# Substitutions in a minibinder against an AbiEi family antitoxin domain

An isoleucine on a target loop, with binder side chains gathered around it, is the landmark of this site. The target is a type IV toxin-antitoxin system AbiEi family antitoxin domain-containing protein from Eubacteriales, and the binder is a 69-residue minibinder. Every structure and outcome here is computed, and none is measured.

Target sequence: YEWQSEDVISDAVIINKLYPDAIICMDSALYFYDYTERAPGAWHLAVNKNSSKSRFKIDYPKLKIYYIVEKYLKIGISETEFEGQVLRIYNREKTICDIIRYEKKMDKEVFNKAIRSYATDSNKNVGRLIEYAKLMNVEKKTKMVMGMWM

Starting binder: NRRRRRRRRRREVQKAAAVILLQGAKNGEDEDVVYAKILKVFKKSGMSDKEFVKVYVQAILLVEKILAQ

Here is the predicted structure of the unmutated complex.
């Protein structure tokens, strides 16, 4: 066993140990997918709407928490490797549906860049996007924003 | 000195947190109850949020290692 001090505890380890149910979302997910040039100043995490707010009373690392009802929360969960940890993250399509749902709360340039980046991403899955958009009741808005079926 | 007092405080808080975590696991305590007990230890300690989070995560890791054996 190699001795490790507290100075090797990364944000990824902290998230895994303190917030294992959380899912990386919104600006943080956009950054992971290279859909934004702007590094977020906080971890954007989705948690169950019924989660205790006291869980987030300690403000380190910097967090932005989204409280989501279970039926939407469970859609599109994937995994990513970051700093030696496996973290839960929404896939590309759920992330796009999320930013469409929260468009009015987003910086317009960040939103527009993300949409353009997804539209040109060879890894996009249009069928999945429409499936999720239907489940989240944003199908009409998603088709309008994406224009992909024209 | 100041550095020695900080290390002693850190060890004491980590130990207290680990004991609370172990007792909670053995007794099937609700995670929110366990967290509330640990938060009280934090408030009494005078630690910064950053220092406490690192100590708390270390206590969790220690307890997981103990329980996995």
């Amino acid at each position: 066993y190699e001795w490790q001090s507290e100075d090797v505890i990364s944000d990824a380890v902290i998230i895994n140990k303190l917030y294992p149910d959380a899912i990386i979302c919104m600006d943080s997910a956009l950054y992971f997918y290279d859909y934004t040039e702007r590094a977020p100043g906080a971890w954007h995490l989705a948690v169950n709407k019924n989660s205790s707010k006291s869980r987030f009373k300690i403000d380190y690392p910097k967090l932005k928490i989204y409280y989501i009802v279970e039926k939407y929360l469970k859609i599109g969960i994937s995994e990513t490797e970051f700093e030696g940890q496996v973290l839960r993250i929404y896939n590309r399509e759920k992330t796009i549906c999320d930013i469409i749902r929260y468009e009015k709360k987003m910086d317009k340039e960040v939103f527009n860049k993300a949409i353009r980046s997804y539209a040109t991403d060879s890894n996009k899955n249009v069928g999945r996007l429409i499936e999720y958009a239907k489940l989240m009741n944003v199908e009409k808005k998603t088709k309008m924003v994406m224009g992909m079926w024209m | 000195n100041r550095r020695r007092r900080r290390r002693r405080r850190r060890r004491e808080v980590q130990k207290a947190a680990a004991v609370i975590l172990l007792q909670g696991a053995k007794n099937g305590e609700d995670e929110d109850v366990v967290y509330a007990k640990i938060l009280k230890v934090f408030k009494k300690s005078g630690m910064s949020d950053k220092e406490f989070v690192k100590v708390y995560v270390q206590a969790i890791l220690l307890v997981e290692k103990i329980l996995a054996q």

That isoleucine, target I58, meets binder helices 2 and 3. Helix 3 also runs across target I9, I14, K17, L18 and Y60. Substitutions are always in the binder, and each design is built on and compared with the working design, the best so far.

## Design 1: E12->R, D49->K, L61->I

Binder D49 rests against target I58 and hydrogen-bonds to the backbone of target D59. Binder L61 grazes target K17, while E12, in helix 1, has no lasting contact. Computed binding goes down sharply, and no reliable pose emerges. Two charges reverse at once, but no single substitution can be blamed. The starting binder stays.

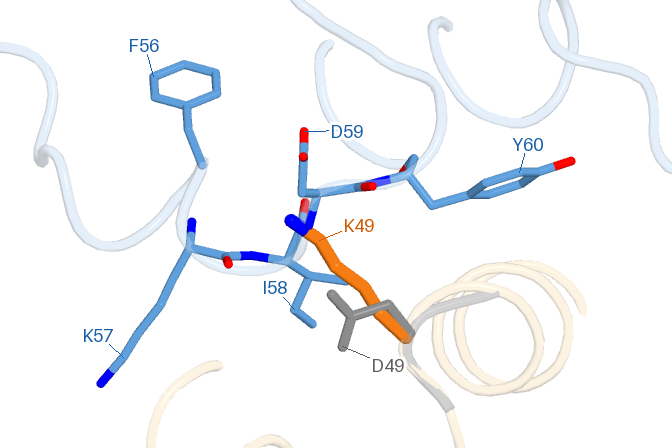
D49->K overlaid on the earlier pose, with the old side chain gray, the new one orange and target F56, K57, I58, D59 and Y60 blue. Each close-up shows one of several predicted models, with close polar atoms joined by dashes; a bond that most other predictions lack is treated as absent in the text.

## Design 2: Y56->W

Y56, midway along binder helix 3, lies against target L18. With tryptophan here, computed binding goes up, and this becomes the working design. W56 touches both target L18 and I58, so the larger ring probably covers more of the nonpolar surface between the target's helix and loop.

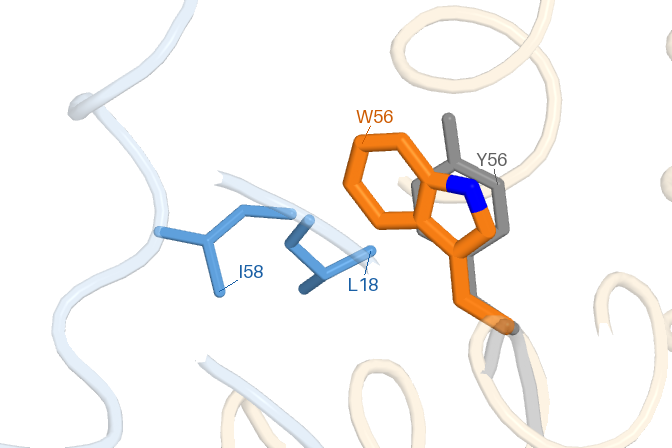
Y56->W beside target L18 and I58.

## Design 3: D32->E, F42->R, F52->Y

Binder F42 and F52 press on target I58 from helices 2 and 3, and binder D32 brushes target S52 and R55. Computed binding goes far down, leaving the placement uncertain. Adding a charge and a hydroxyl around an isoleucine may spoil its nonpolar surroundings, though the substitutions are not tested separately.

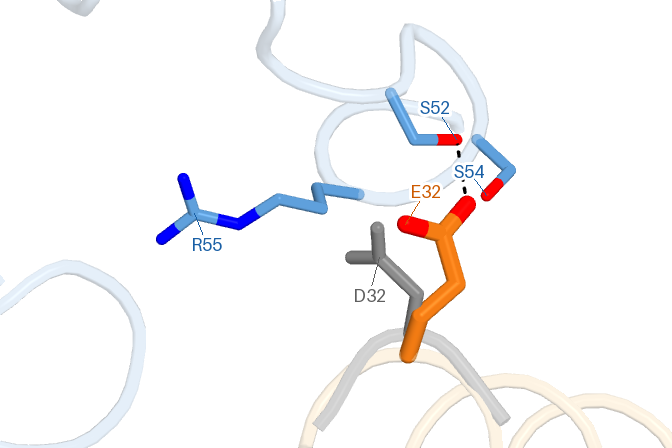
D32->E with target S52, S54 and R55.

## Design 4: E64->Q

Near the end of binder helix 3, E64 forms a salt bridge with target K17. This substitution alone sends computed binding steeply down, with no dependable pose. Glutamine has nearly the shape of glutamate and can still hydrogen-bond, which suggests that the negative charge is what matters.

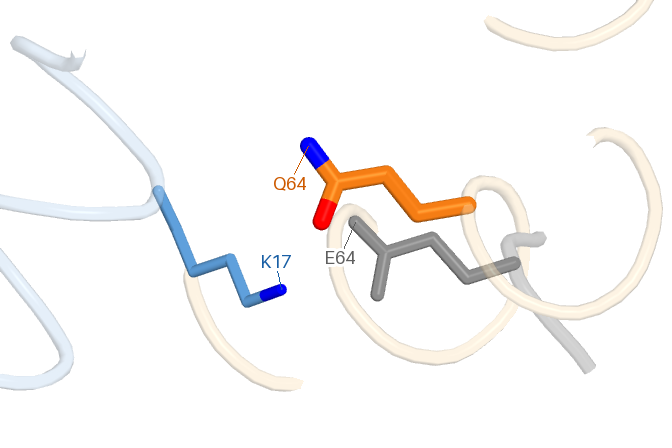
E64->Q laid onto the earlier pose, next to target K17.

## Design 5: W56->L

Binder W56 spans target L18 and I58. Computed binding goes down heavily with leucine, and the binder cannot be placed with confidence. Nonpolar character alone seems insufficient, perhaps because leucine lacks the reach and broad face of an aromatic ring.

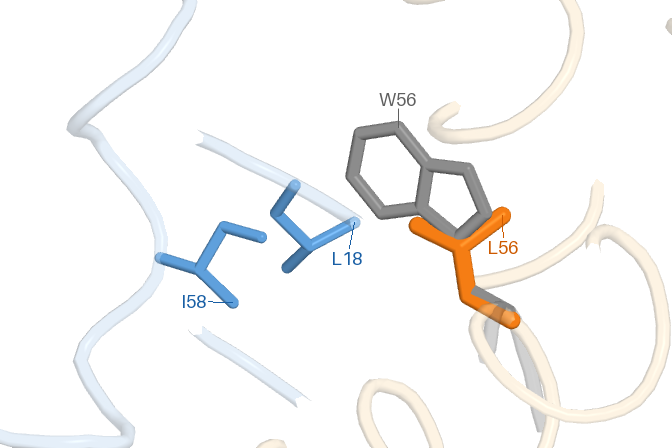
W56->L with target L18 and I58.

## Design 6: D32->F, V53->E, E64->Y

Binder V53 sits among target I14, L18 and Y60. Binder D32 skims target S52 and R55, and binder E64 pairs with target K17. Computed binding goes a long way down, and the pose is unresolved. A carboxylate in a nonpolar patch is probably costly, but removing the charge at 64 could be enough by itself.

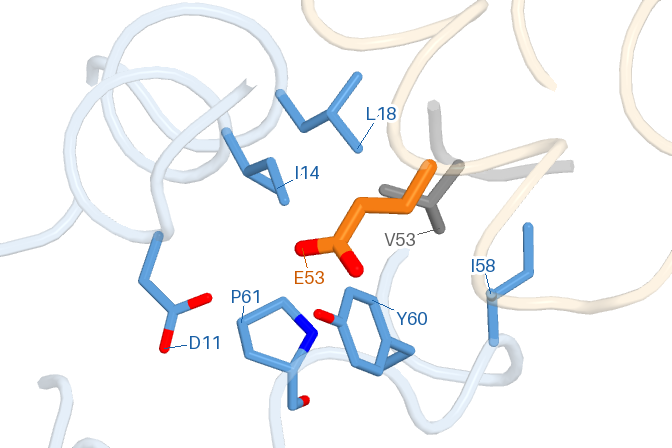
V53->E overlaid on the earlier pose, among target I14, L18, I58 and Y60.

## Design 7: D49->L, K50->W

At the start of binder helix 3, D49 contacts target I58 and the D59 backbone, while K50 leans on target Y60. The pair takes computed binding sharply down, without a trustworthy pose. Two hydrophobic side chains may suit this partly charged loop poorly, although their separate effects are unknown.

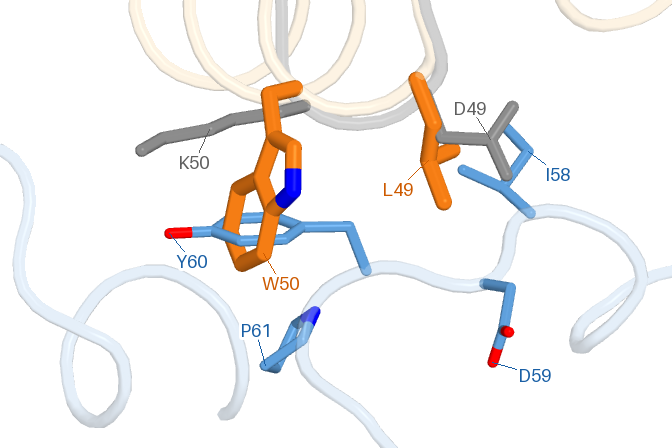
D49->L and K50->W laid onto the earlier pose, near target I58, D59, Y60 and P61.

## Design 8: L61->F

L61, on binder helix 3, only just reaches target K17. Computed binding goes down by a wide margin, and no clear complex is predicted. So faint a contact does not explain the loss, but a rigid ring may be hard to accommodate here.

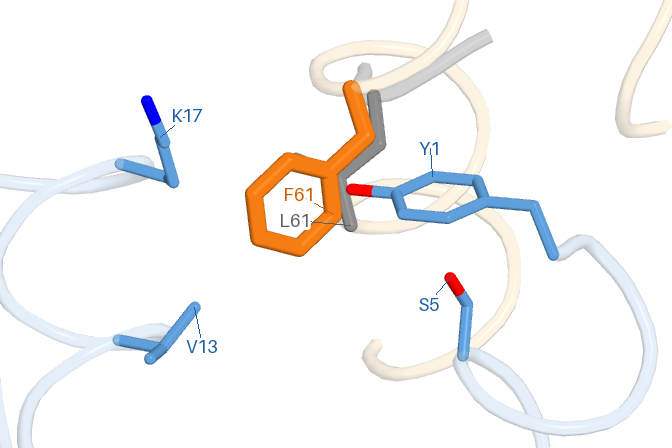
L61->F with target Y1, S5, V13 and K17.

## Design 9: D32->L, L39->T, D49->R

Binder L39 and D49 both touch target I58, with D49 also bonding to the target D59 backbone. Binder D32 lightly meets target S52 and R55. Computed binding goes far down, and the binder finds no settled position. The smaller, more polar threonine might cover I58 less well, one of several possible causes.

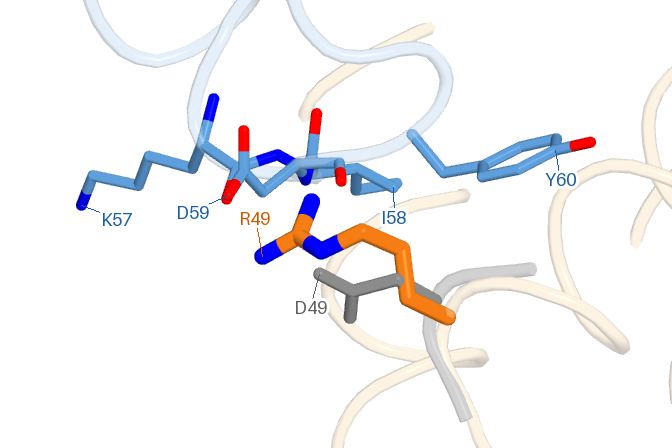
D49->R overlaid on the earlier pose, beside target K57, I58, D59 and Y60.

## Design 10: E64->R

This substitution reverses the charge of binder E64, the salt-bridge partner of target K17. Computed binding goes down steeply, with no reliable pose. Arginine could repel the lysine, but neutral glutamine also fares badly, so the missing acid is the simpler explanation for both.

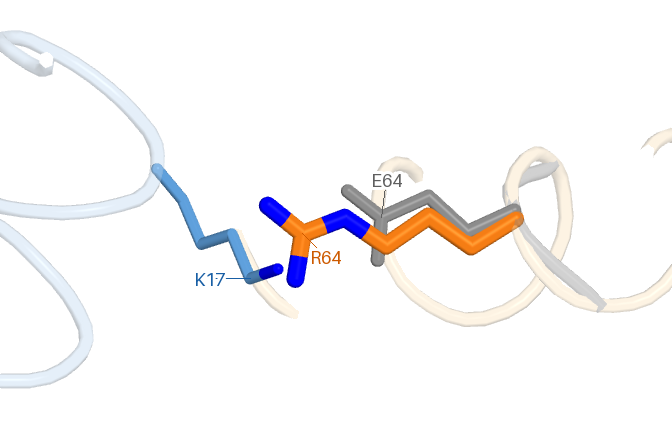
E64->R laid onto the earlier pose, with target K17.

## Design 11: K50->Y, I60->V, E64->A

Binder K50 lies on target Y60. Binder I60 and E64 both meet target K17, by packing and by charge respectively. Computed binding goes down greatly, and the arrangement is uncertain. The result fits the other replacements of E64 and says little about positions 50 and 60.

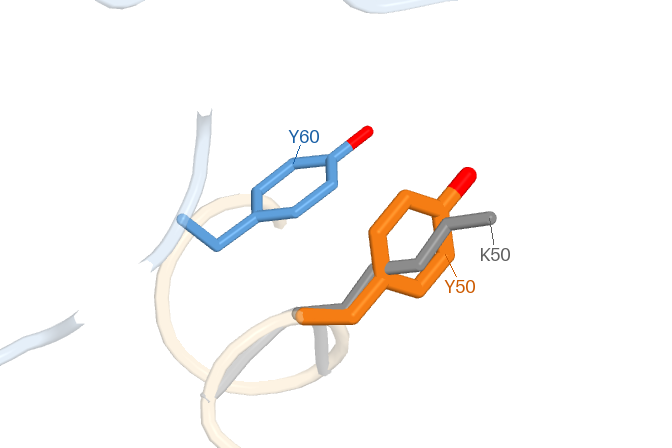
K50->Y overlaid on the earlier pose, next to target Y60.

## Design 12: D49->Y, K50->Y

Tyrosines replace binder D49, which meets target I58 and the D59 backbone, and binder K50, which meets target Y60. Together they drive computed binding far down, and no convincing pose remains. As in design 7, bulky uncharged residues at both positions seem a poor match for the loop.

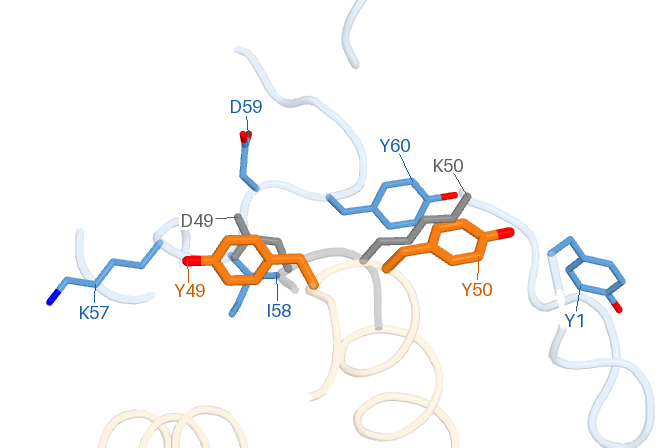
D49->Y and K50->Y with target K57, I58, D59 and Y60.

## Design 13: K54->S, W56->L

Binder K54 has glancing contact with target I9 and Y60, and binder W56 rests on target L18 and I58. Computed binding goes sharply down, leaving no interpretable pose. W56->L does this by itself, so the effect of serine cannot be read.

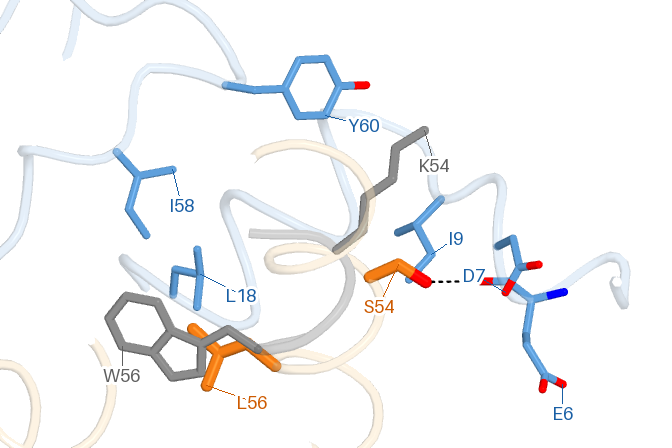
K54->S and W56->L with target E6, I9, L18, I58 and Y60.

## Design 14: Y35->M, L39->H, W56->L

In binder helix 2, Y35 lies against target R55 and L39 against target I58. Binder W56 touches target L18 and I58. Computed binding goes down, though a pose is still predicted.

Neither M35 nor H39 keeps a steady contact, and L56 reaches only target L18. Binder F42 also leaves target I58, while binder L61 settles on target K17. Uncovering I58 plausibly accounts for the decline. The contacts do not explain why it is milder than with W56->L alone.

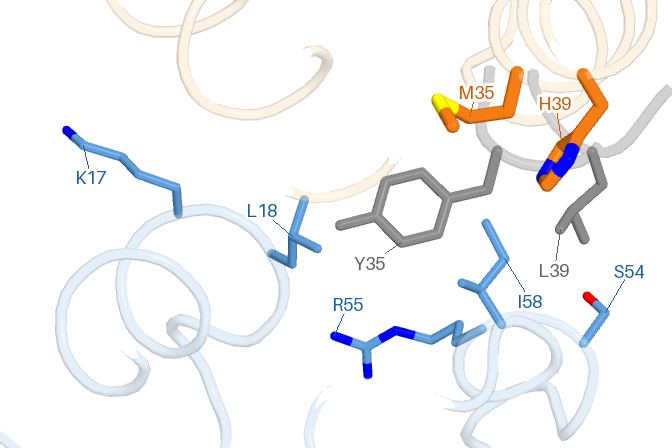
Y35->M and L39->H with target L18, S54, R55 and I58.

## Design 15: D49->M, W56->L, Q58->E

Binder Q58 sits against target I9, binder W56 against target L18 and I58, and binder D49 against target I58 and the D59 backbone. Computed binding goes down heavily, with the placement in doubt. Leucine at 56 is again a likely contributor and obscures the other two substitutions.

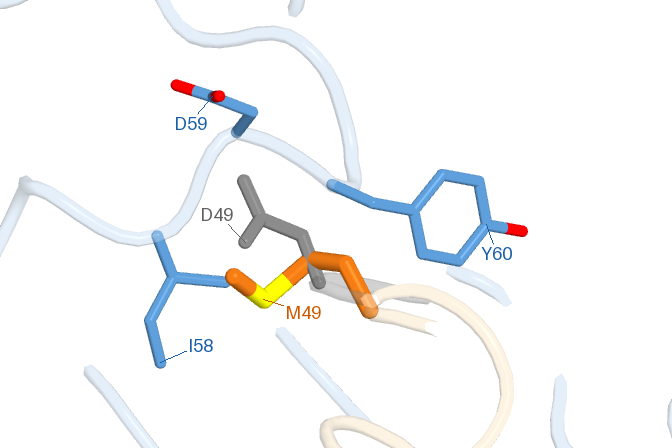
D49->M beside target I58, D59 and Y60.

## Design 16: Q58->R

The working design still carries only Y56->W, and its Q58, in helix 3, touches target I9. Arginine brings computed binding up and is carried forward.

R58 keeps the I9 contact, lies along target E6 and hydrogen-bonds to its backbone. Packing also appears between binder D49 and target D59, binder K54 and target I9, and binder L61 and target K17. A long, positive hydrogen-bond donor probably suits this acidic stretch and may help seat the whole helix.

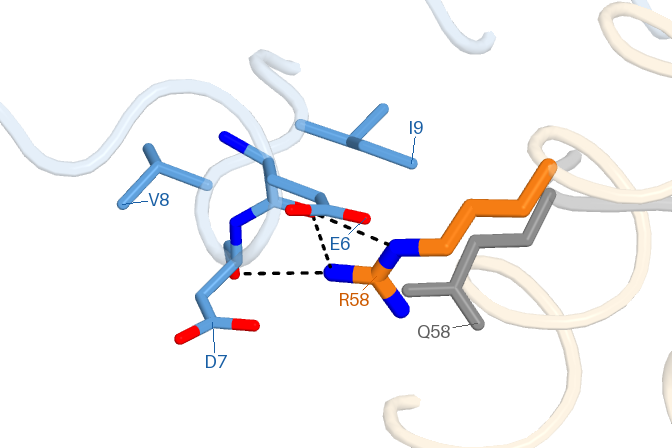
Q58->R with target E6, D7, V8 and I9.

## Design 17: D49->K, K50->R

Binder D49 now packs against target I58 and D59 and bonds to the D59 backbone, while binder K50 rests on target Y60. Computed binding goes up, and both substitutions join the working design.

K49 stays on I58 and trades the backbone bond for a salt bridge with D59, and R50 remains on Y60. Replacing neighbouring acids with a complementary pair is a plausible gain, though arginine may contribute too. D49->K also appears in design 1, so a poor combination need not rule out each of its parts.

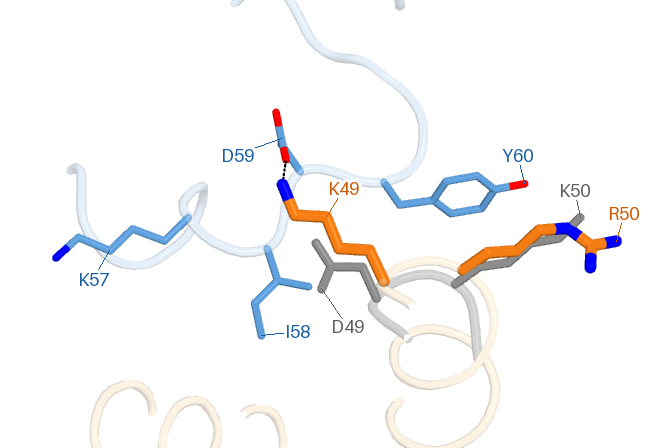
D49->K and K50->R beside target K57, I58, D59 and Y60.

## Design 18: L61->W

Binder L61 lies against target K17 in the working design. With tryptophan, computed binding goes down, so leucine stays. W61 reaches target I9 and V13 as well as K17, and binder L39 picks up target K57, but the salt bridge from binder K49 to target D59 disappears. A large ring may shift the helix at the expense of its other end, consistent with the poor result for phenylalanine.

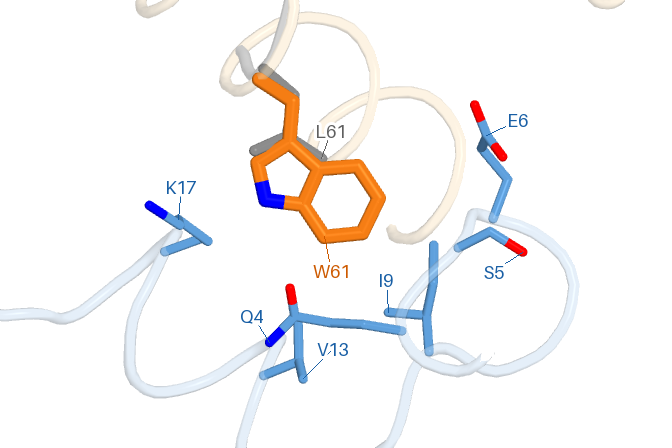
L61->W with target S5, I9, V13 and K17.

## Design 19: A17->L, K54->H, L61->I

Binder K54 touches target I9, and binder L61 touches target K17. Binder A17, in helix 1, has no persistent target contact. Computed binding goes up, and all three substitutions are kept.

H54 nestles against target V8 and I9 and hydrogen-bonds to the I9 backbone. Binder R58 gains a bond to the target D7 backbone, binder I61 stays on target K17, and binder L17 still makes no steady contact. The new backbone bonds are a plausible cause, but none of the substitutions is tested alone.

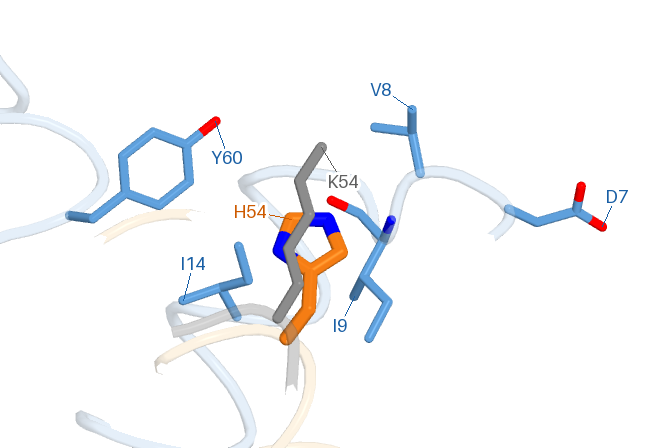
K54->H among target D7, V8, I9, I14 and Y60.

## The resulting binder

Design 19 is the best overall, with computed binding far up from the start. It carries A17->L, D49->K, K50->R, K54->H, Y56->W, Q58->R and L61->I.

Final binder: NRRRRRRRRRREVQKALAVILLQGAKNGEDEDVVYAKILKVFKKSGMSKREFVHVWVRAIILVEKILAQ

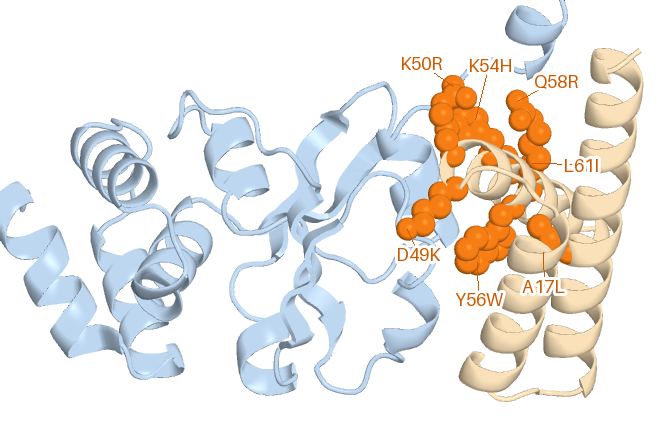
The whole final complex, with the target pale blue, the binder pale orange and side chains that differ from the start as orange spheres.

## What this target wants from a binder

The predictions favor a nonpolar centre. Binder L39, F42 and F52 surround target I58, while binder V53 and V57 cover target I14 and L18. Position 56 favors a large aromatic, with tryptophan ahead of tyrosine and far ahead of leucine, although in the final complex W56 retains only its target L18 contact.

Around this centre, the predictions favor matched charges and backbone hydrogen bonds. Single substitutions support glutamate at binder 64, facing target K17, and arginine at binder 58, by target E6 to I9. Binder K49 near target D59, R50 on target Y60 and H54 on target V8 and I9 have support only in combinations. Leucine or isoleucine fits at binder 61. At the rim, binder R7 pairs with target E2, binder D32 bonds to target S52 and S54, and binder Y35 lies on target R55, all of untested individual value.

The predictions argue most directly against removing the acid at 64, shrinking 56 to leucine or placing a large aromatic at 61, even one that adds contacts. Less certainly, they disfavor polar groups in the nonpolar centre and bulky uncharged pairs at 49 and 50.